Designing a nanobody against a Treponema parvum Hpt domain-containing protein

Target, the Hpt domain-containing protein: MDLQILDVKQAMDMVDNDESLFTILLEGFLTDTQFDKDRLAELIKQKKFEEAASSVHRVKGAARQLCAQQLAAKGQELEDLLRRKSDEDAALKAKEFFDLYDKTRKIMSDELRRLK

Starting nanobody, numbered sequentially along the chain: EVQLQASGGGLVQPGGSLRLSCAASGINLSDYILSWYRQAPGKQREVVATILPEGRLLYQDSVEGRFTISRDMAKNTVYLQMNSLKPEDTAVYFCNALRMGPLPGFYWGQGTQVTVSS

Computed backbone of the complex, before any changes:
Amino acid sequence: MDLQILDVKQAMDMVDNDESLFTILLEGFLTDTQFDKDRLAELIKQKKFEEAASSVHRVKGAARQLCAQQLAAKGQELEDLLRRKSDEDAALKAKEFFDLYDKTRKIMSDELRRLK
Amino acid sequence: EVQLQASGGGLVQPGGSLRLSCAASGINLSDYILSWYRQAPGKQREVVATILPEGRLLYQDSVEGRFTISRDMAKNTVYLQMNSLKPEDTAVYFCNALRMGPLPGFYWGQGTQVTVSS
């Protein structure tokens, strides 16, 4: 199965094609200021794995709500690694997650602009 | 089964306040995206306020600062506090619960009329 960065068709299907709800959920994701890539990288460097995992978990949940399939999958991988308290490749996996997060936000921003 | 019952509507003058209630049964509120919608005469239904499972609040721009969504887990009830009401807020208000994932659910309550008129 080829995961999409943002599966707009699936997300609309899940909200019964309600554009107003989809719009408010997109706005919610884009205005969420609680996720900070620099803070997550620092938490991993300090081996604060449970706090790091909780931050990733929150983003993963939001990504699932919007059918951002790749971000949700990468978030699950990173969360599992952090909860096992393994620092092997944690910095690399976090970097991949950050890059995908940025791409996901850009696509969501483009979609929000199209709906307005 | 899942039931949502909205109440608390009425007639109010501009600048007034109302509190809507949505009593839920058959669900755990913390598992759902909970929203208030409104539908004005001749208009499409639109979301005005949403509370996410984790508690984050989201509002339509036109009501932000005037409306407050909240939930009471003990009473299994969702609320919409509406302040500084305007004639443009006149509509039937509905509550909605959405659960995403392997067992999705999308449930509507009965509407309650809000009329803002001098």

Every structure and every effect on binding described here came from computation, not from experiment.

1. The first mutant carried I33S in CDR1, where the binder's I33 grazed target L25 and Q65. It was predicted to be a worse binder than the baseline (the best design so far, here the starting one). No reliable pose emerged, and such light contacts did little to explain the loss.

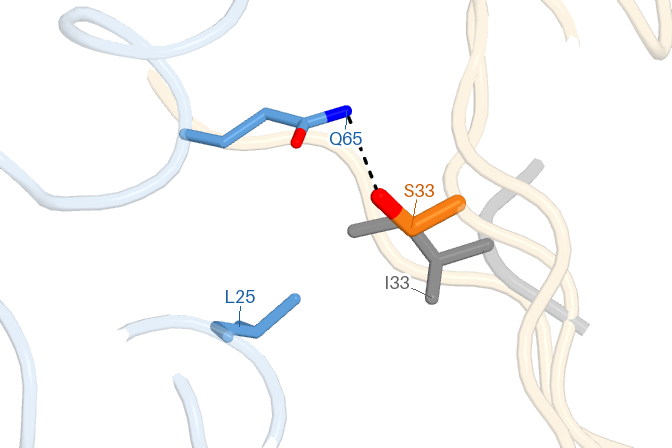
I33S near target L25 and Q65, with the old side chain in gray, the new one in orange and target residues in blue. Only one of the repeated predictions is pictured each time, with dashes for its possible hydrogen bonds; the discussion ignores those that don't recur across predictions.

2. L52D replaced a CDR2 leucine that also brushed target L25 and Q65. The swap was computed to disfavor binding and was dropped. The complex could not be modelled with confidence, but a charge beside the nonpolar L25 may have been costly.

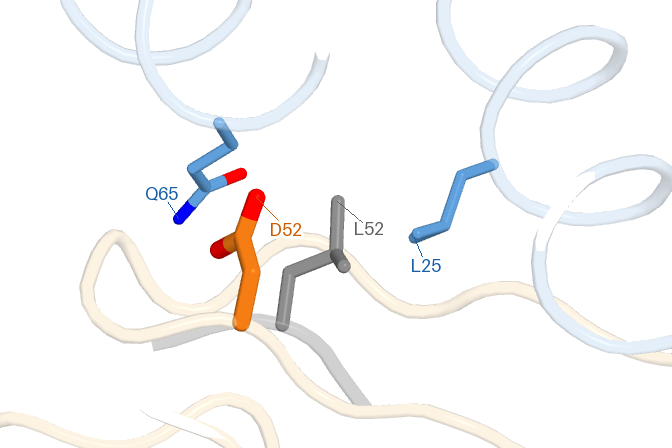
L52D near target L25 and Q65.

3. L52F put an aromatic ring at the same edge of target L25 and Q65. Predicted affinity was far lower than the baseline's, again without a dependable pose. Since both a charged and a bulkier residue lost, the position probably needed leucine's shape as well as its nonpolar character.

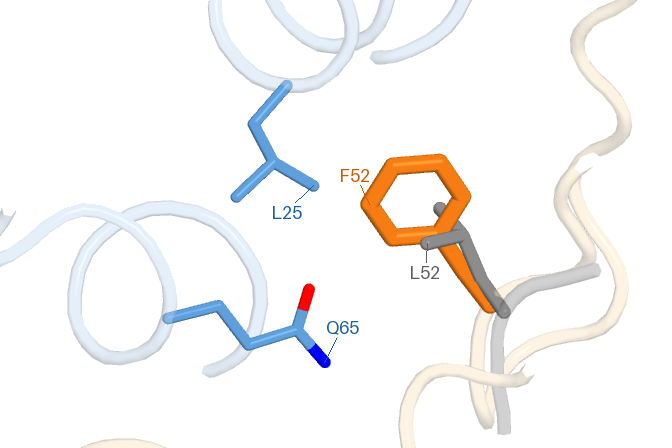
L52F near target L25 and Q65.

4. R56L/Y59N changed two CDR2 residues. Binder R56 lay against target G28 and D32, hydrogen-bonded to T31 and the G28 backbone, and formed a salt bridge with D32, while Y59 only skimmed target I24. Against the baseline, the pair lost on predicted binding. The pose was uncertain. Leucine could make none of arginine's polar bonds, a plausible cause, though Y59N may have contributed.

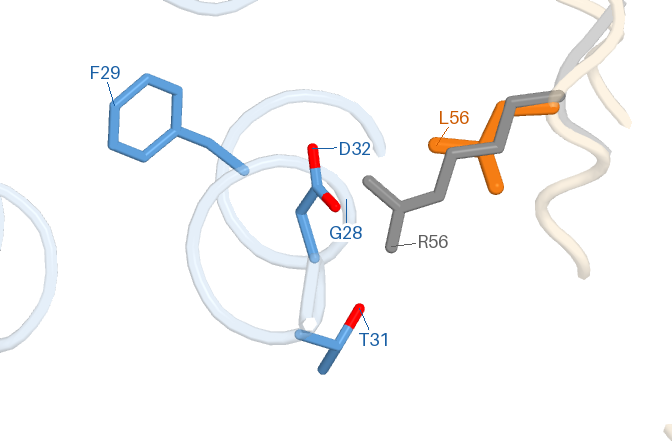
R56L near target G28, F29, T31 and D32, with the mutant laid onto the baseline's pose.

5. R56M/Y59I replaced the same arginine at target G28, T31 and D32 and the same tyrosine near I24. Engagement with the target was predicted to be impaired, and no convincing pose was found. Methionine offered length without charge, so the missing salt bridge was again a suspect, although the two swaps could not be separated.

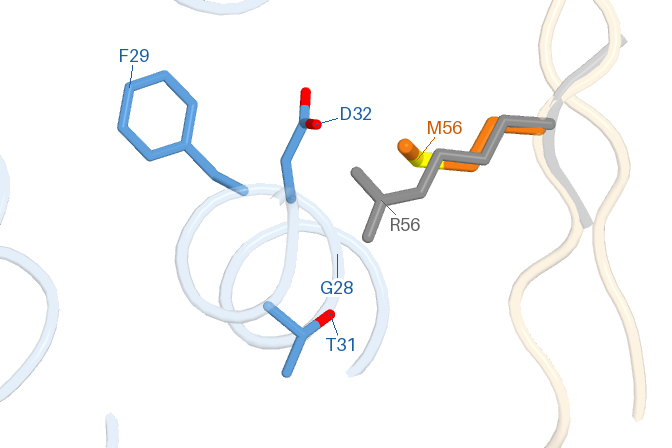
R56M near target G28, F29, T31 and D32, with the mutant laid onto the baseline's pose.

6. L58D altered a CDR2 leucine that rested on target I24 and G28. The result was modelled as a much looser binder than the baseline, with no settled pose. A carboxylate on this nonpolar helix surface would probably give up its water and get little in return.

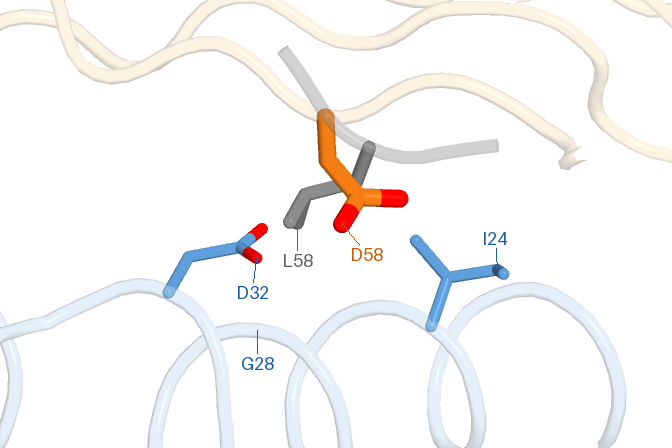
L58D near target I24, G28 and D32.

7. L58K placed the opposite charge over target I24 and G28. This mutant was a worse predicted binder than the baseline, and its pose was also unresolved. The loss was smaller than with aspartate, perhaps because lysine's carbon chain could partly stand in for leucine.

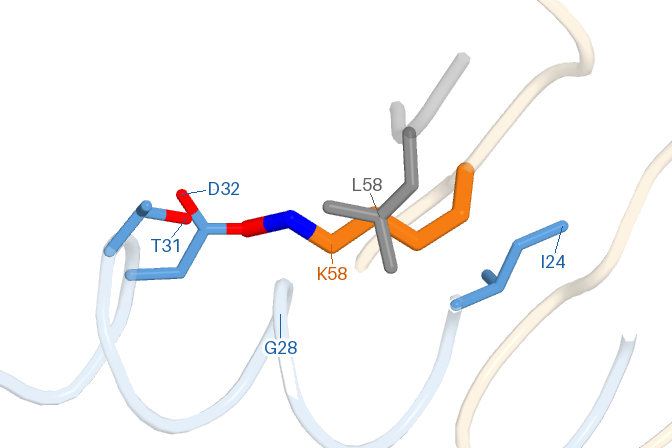
L58K near target I24, G28, T31 and D32.

8. F106S exchanged a CDR3 phenylalanine that leaned on target V15 and D16. The swap was computed to favor binding, and this mutant became the baseline. S106 held no lasting contact, but binder L98 now packed on V15, while framework D61 came near the like-charged target E27. Removing the ring may have let L98 reach V15 and freed the acidic D16 from a nonpolar neighbor.

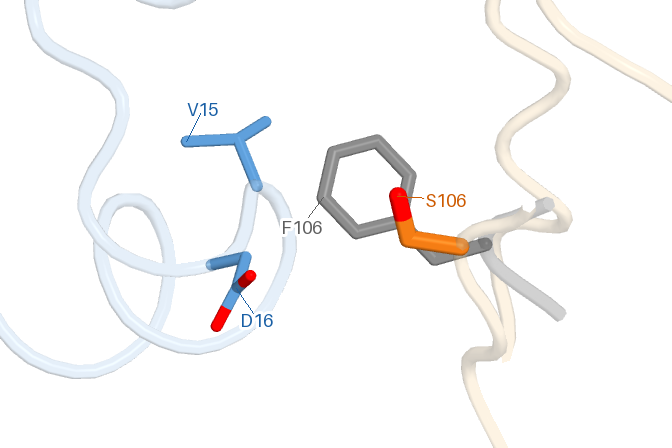
F106S near target V15 and D16.

9. Y59F/G101F changed a CDR2 tyrosine just touching target I24 and a CDR3 glycine just touching target M14. Predicted affinity was higher than the baseline's, and both swaps were carried forward. F59 made no persistent contact, F101 grazed target R64, and binder R56 settled back against G28. These small changes did not show which swap mattered.

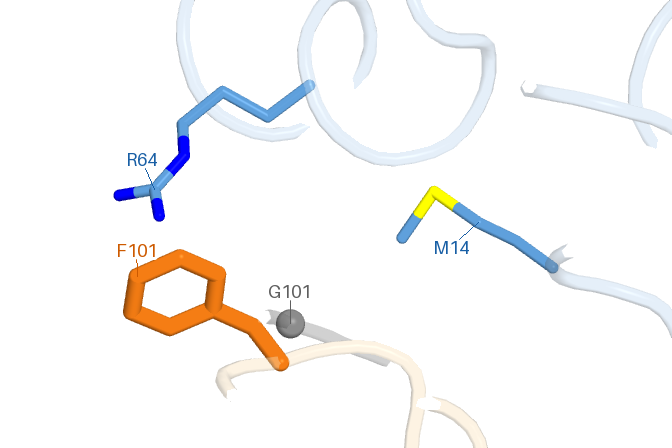
G101F near target M14 and R64.

10. L98K/S106D introduced two charges into CDR3, where L98 covered target V15 and S106 now brushed target D16. The pair lost heavily to the baseline on predicted binding. K98 lay against target L21 instead of V15, and D106 sat close to the equally negative D16. Either a charge on a nonpolar patch or that repulsion could have outweighed the contacts gained by binder R56 with T31 and M100 with V15.

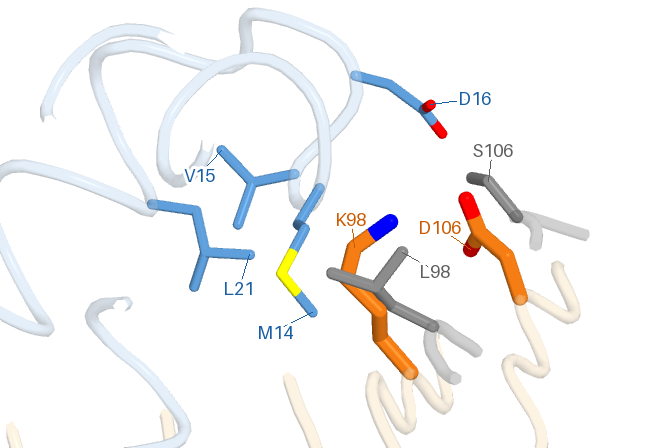
L98K/S106D near target M14, V15, D16 and L21.

11. L98Y alone replaced the leucine on target V15. Engagement was predicted to be severely impaired, so the baseline stood. Y98 still touched V15 and hydrogen-bonded to the target M14 backbone, and binder R56 gained hydrogen bonds to T31. The contacts did not account for the loss, though the ring may have been too large for the space.

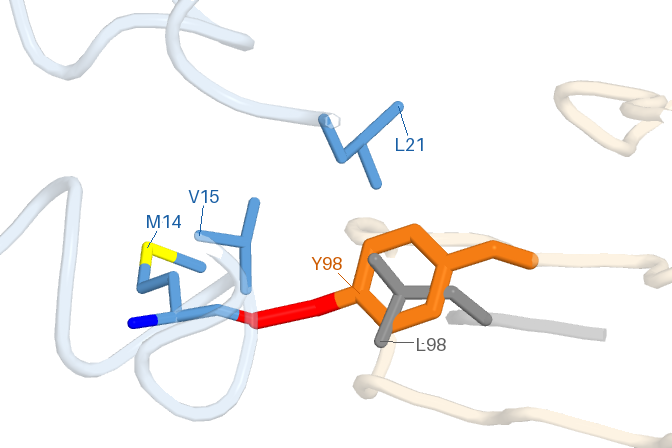
L98Y near target M14, V15 and L21.

12. M100Q changed a CDR3 methionine that packed against target M14 and Q65. The result was modelled as a tighter binder and became the baseline. Q100 stayed against M14 and added hydrogen bonds to the backbone at M14 and Q65. Glutamine probably suited the site because it kept a similar reach while pairing with backbone groups that methionine could only cover.

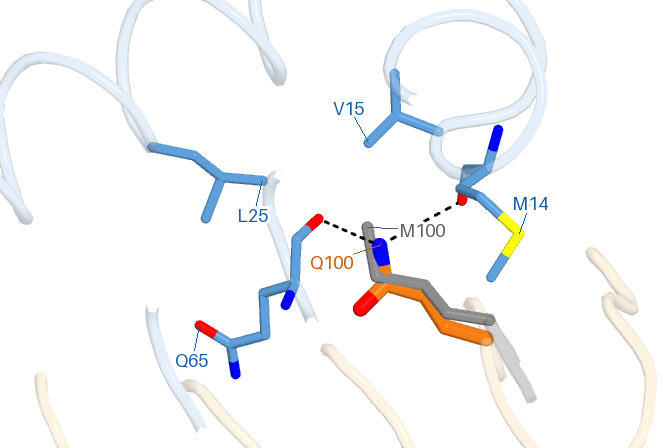
M100Q near target M14, V15, L25 and Q65.

13. E54Y/L98F replaced a CDR2 glutamate hydrogen-bonded to target Q65 and the leucine on target V15. This mutant was a far worse predicted binder than the baseline. Y54 merely grazed target R58, and F98 lay on target M14. Binder Q100 lost its bond to the M14 backbone, F101 left M14, and L58 moved from target L25 to G28, although R56 gained bonds to T31. The ring at 98 may have crowded its neighbors, but losing the Q65 bond could also have counted.

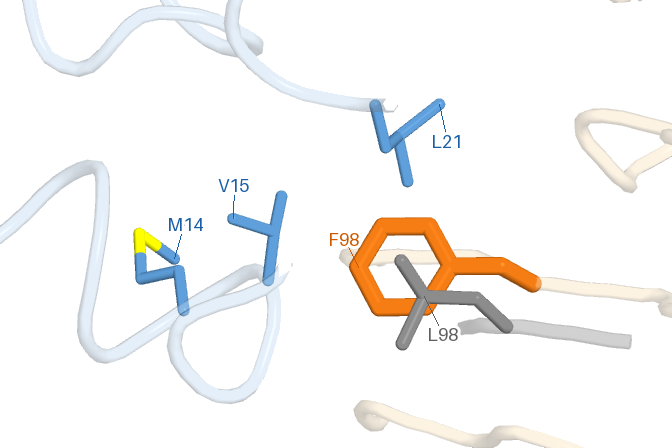
L98F near target M14, V15 and L21.

14. R56E reversed the charge of the arginine that packed on target G28 and D32, bonded to the G28 backbone and formed the D32 salt bridge. The swap was computed to disfavor binding and was not kept. E56 scarcely reached G28, and binder E54 lost its bond to target Q65. Together with the leucine and methionine mutants, this suggested that the site called for a positive hydrogen-bond donor.

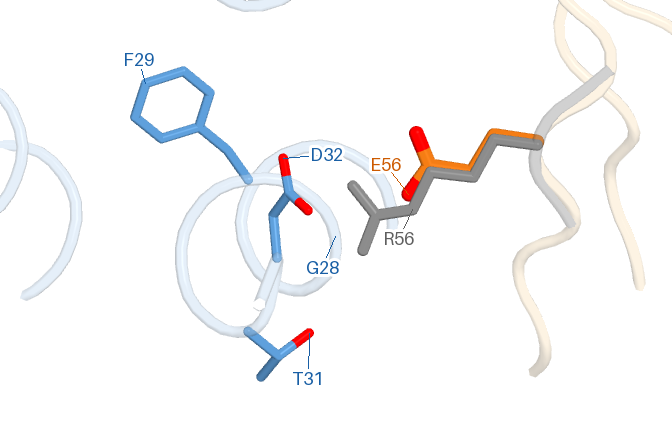
R56E near target G28, F29, T31 and D32.

15. F101G restored glycine where the ring now packed on target M14 and R64. Predicted affinity was lower than the baseline's, so F101 stayed. G101 made only glancing contact with M14, and binder Q100 lost its bond to that residue's backbone. This isolated a contribution from F101, which probably both covered M14 and steadied Q100.

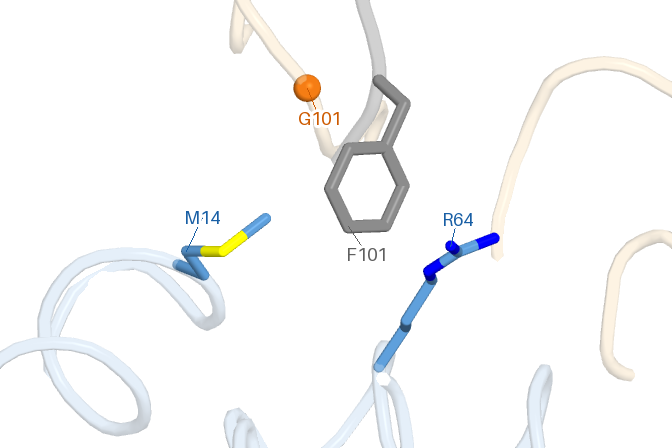
F101G near target M14 and R64.

16. L58Y replaced the leucine that by now sat on target I24 and L25. It lost to the baseline by a wide margin on predicted binding. Y58 lay on I24 and G28, and binder L52 took up L25. The hydrogen bonds from the framework V47 backbone to target S20 and from E54 to Q65 disappeared, as did the unfavorable approach of D61 to E27. The larger ring seemed to have shifted the binder on the helix.

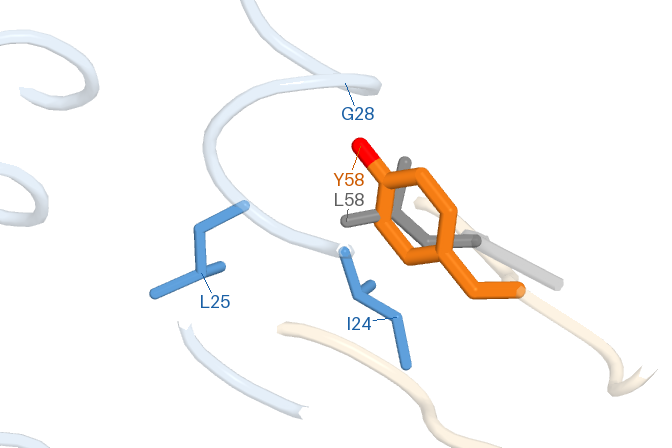
L58Y near target I24, L25 and G28.

17. S106L exchanged a serine that now touched and hydrogen-bonded to target D16. Engagement was predicted to be impaired, and serine was retained. L106 touched D16 without the bond, and binder P104 left target M14, while L58 gained contact with G28. As with the original phenylalanine, a nonpolar side chain appeared to suit this acidic loop residue less well than a small hydroxyl.

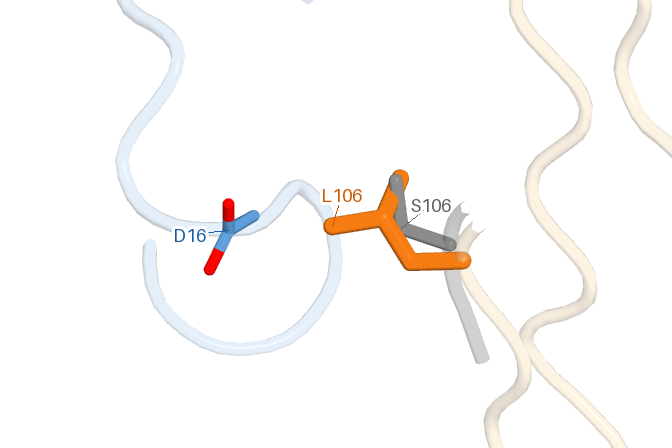
S106L near target D16.

18. L98W put the largest side chain in place of the leucine on target V15. The result was modelled as a much looser binder than the baseline. W98 spread over target M14, V15 and L21, but the E54 bond to Q65 and the Q100 bond to M14 were lost, and binder L58 slid from L25 to G28. Extra contact at one position probably came at the expense of the wider fit.

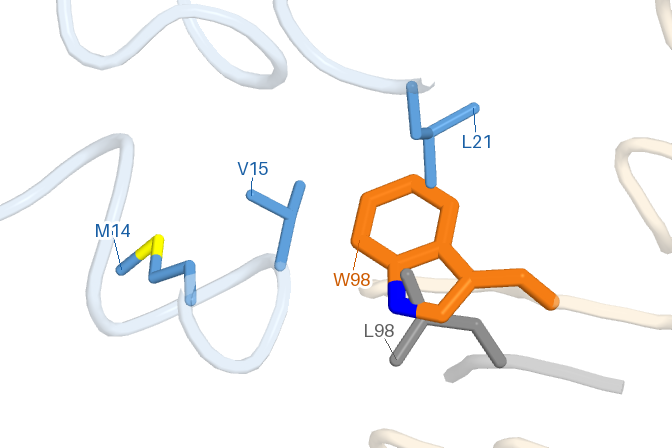
L98W near target M14, V15 and L21.

19. L58M exchanged the leucine on target I24 and L25 for a flexible nonpolar residue. The mutant was a worse predicted binder than the baseline. M58 kept both contacts and added G28, so the contacts did not explain the loss. Leucine's branched shape may simply have fitted better than any of the four alternatives.

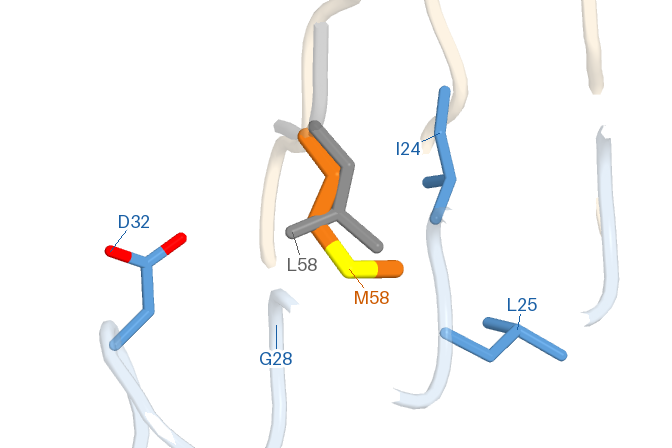
L58M near target I24, L25, G28 and D32.

The best design overall was mutant 12, which carried Y59F/M100Q/G101F/F106S. It was predicted to bind far better than the starting nanobody, with a confidently modelled interface.

Final sequence: EVQLQASGGGLVQPGGSLRLSCAASGINLSDYILSWYRQAPGKQREVVATILPEGRLLFQDSVEGRFTISRDMAKNTVYLQMNSLKPEDTAVYFCNALRQFPLPGSYWGQGTQVTVSS

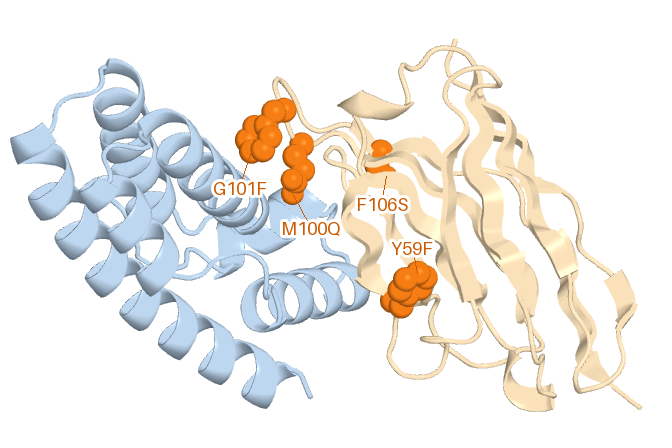
The final complex, with the target in pale blue, the binder in pale orange and side chains that differ from the start as orange spheres.

For this target, the predictions favored medium-sized aliphatic residues on the nonpolar helix surfaces: binder L58 on target I24 and L25, and L98 on V15. Around target M14 they favored Q100 for its backbone hydrogen bonds and F101 for its ring, which also reached R64, with P104 packing alongside. The target's acidic residues were best met by a positive R56 at D32 and a small, polar S106 at D16. Binder E54 bonded to Q65, and framework Y37 and V47 bonded to D18 and S20, though none of these three was varied alone. The value of Y59F and the cost of D61 lying near target E27 remained unsettled.

The predictions argued against charged or aromatic residues at binder positions 52 and 58, aromatic rings at 98, bulky nonpolar residues at 106, and giving up R56 or I33. Charges at 98 and 106 also fared badly, though they were tried only together. Added contacts alone were a poor guide, and side chains that fitted without displacing neighboring hydrogen bonds generally fared better.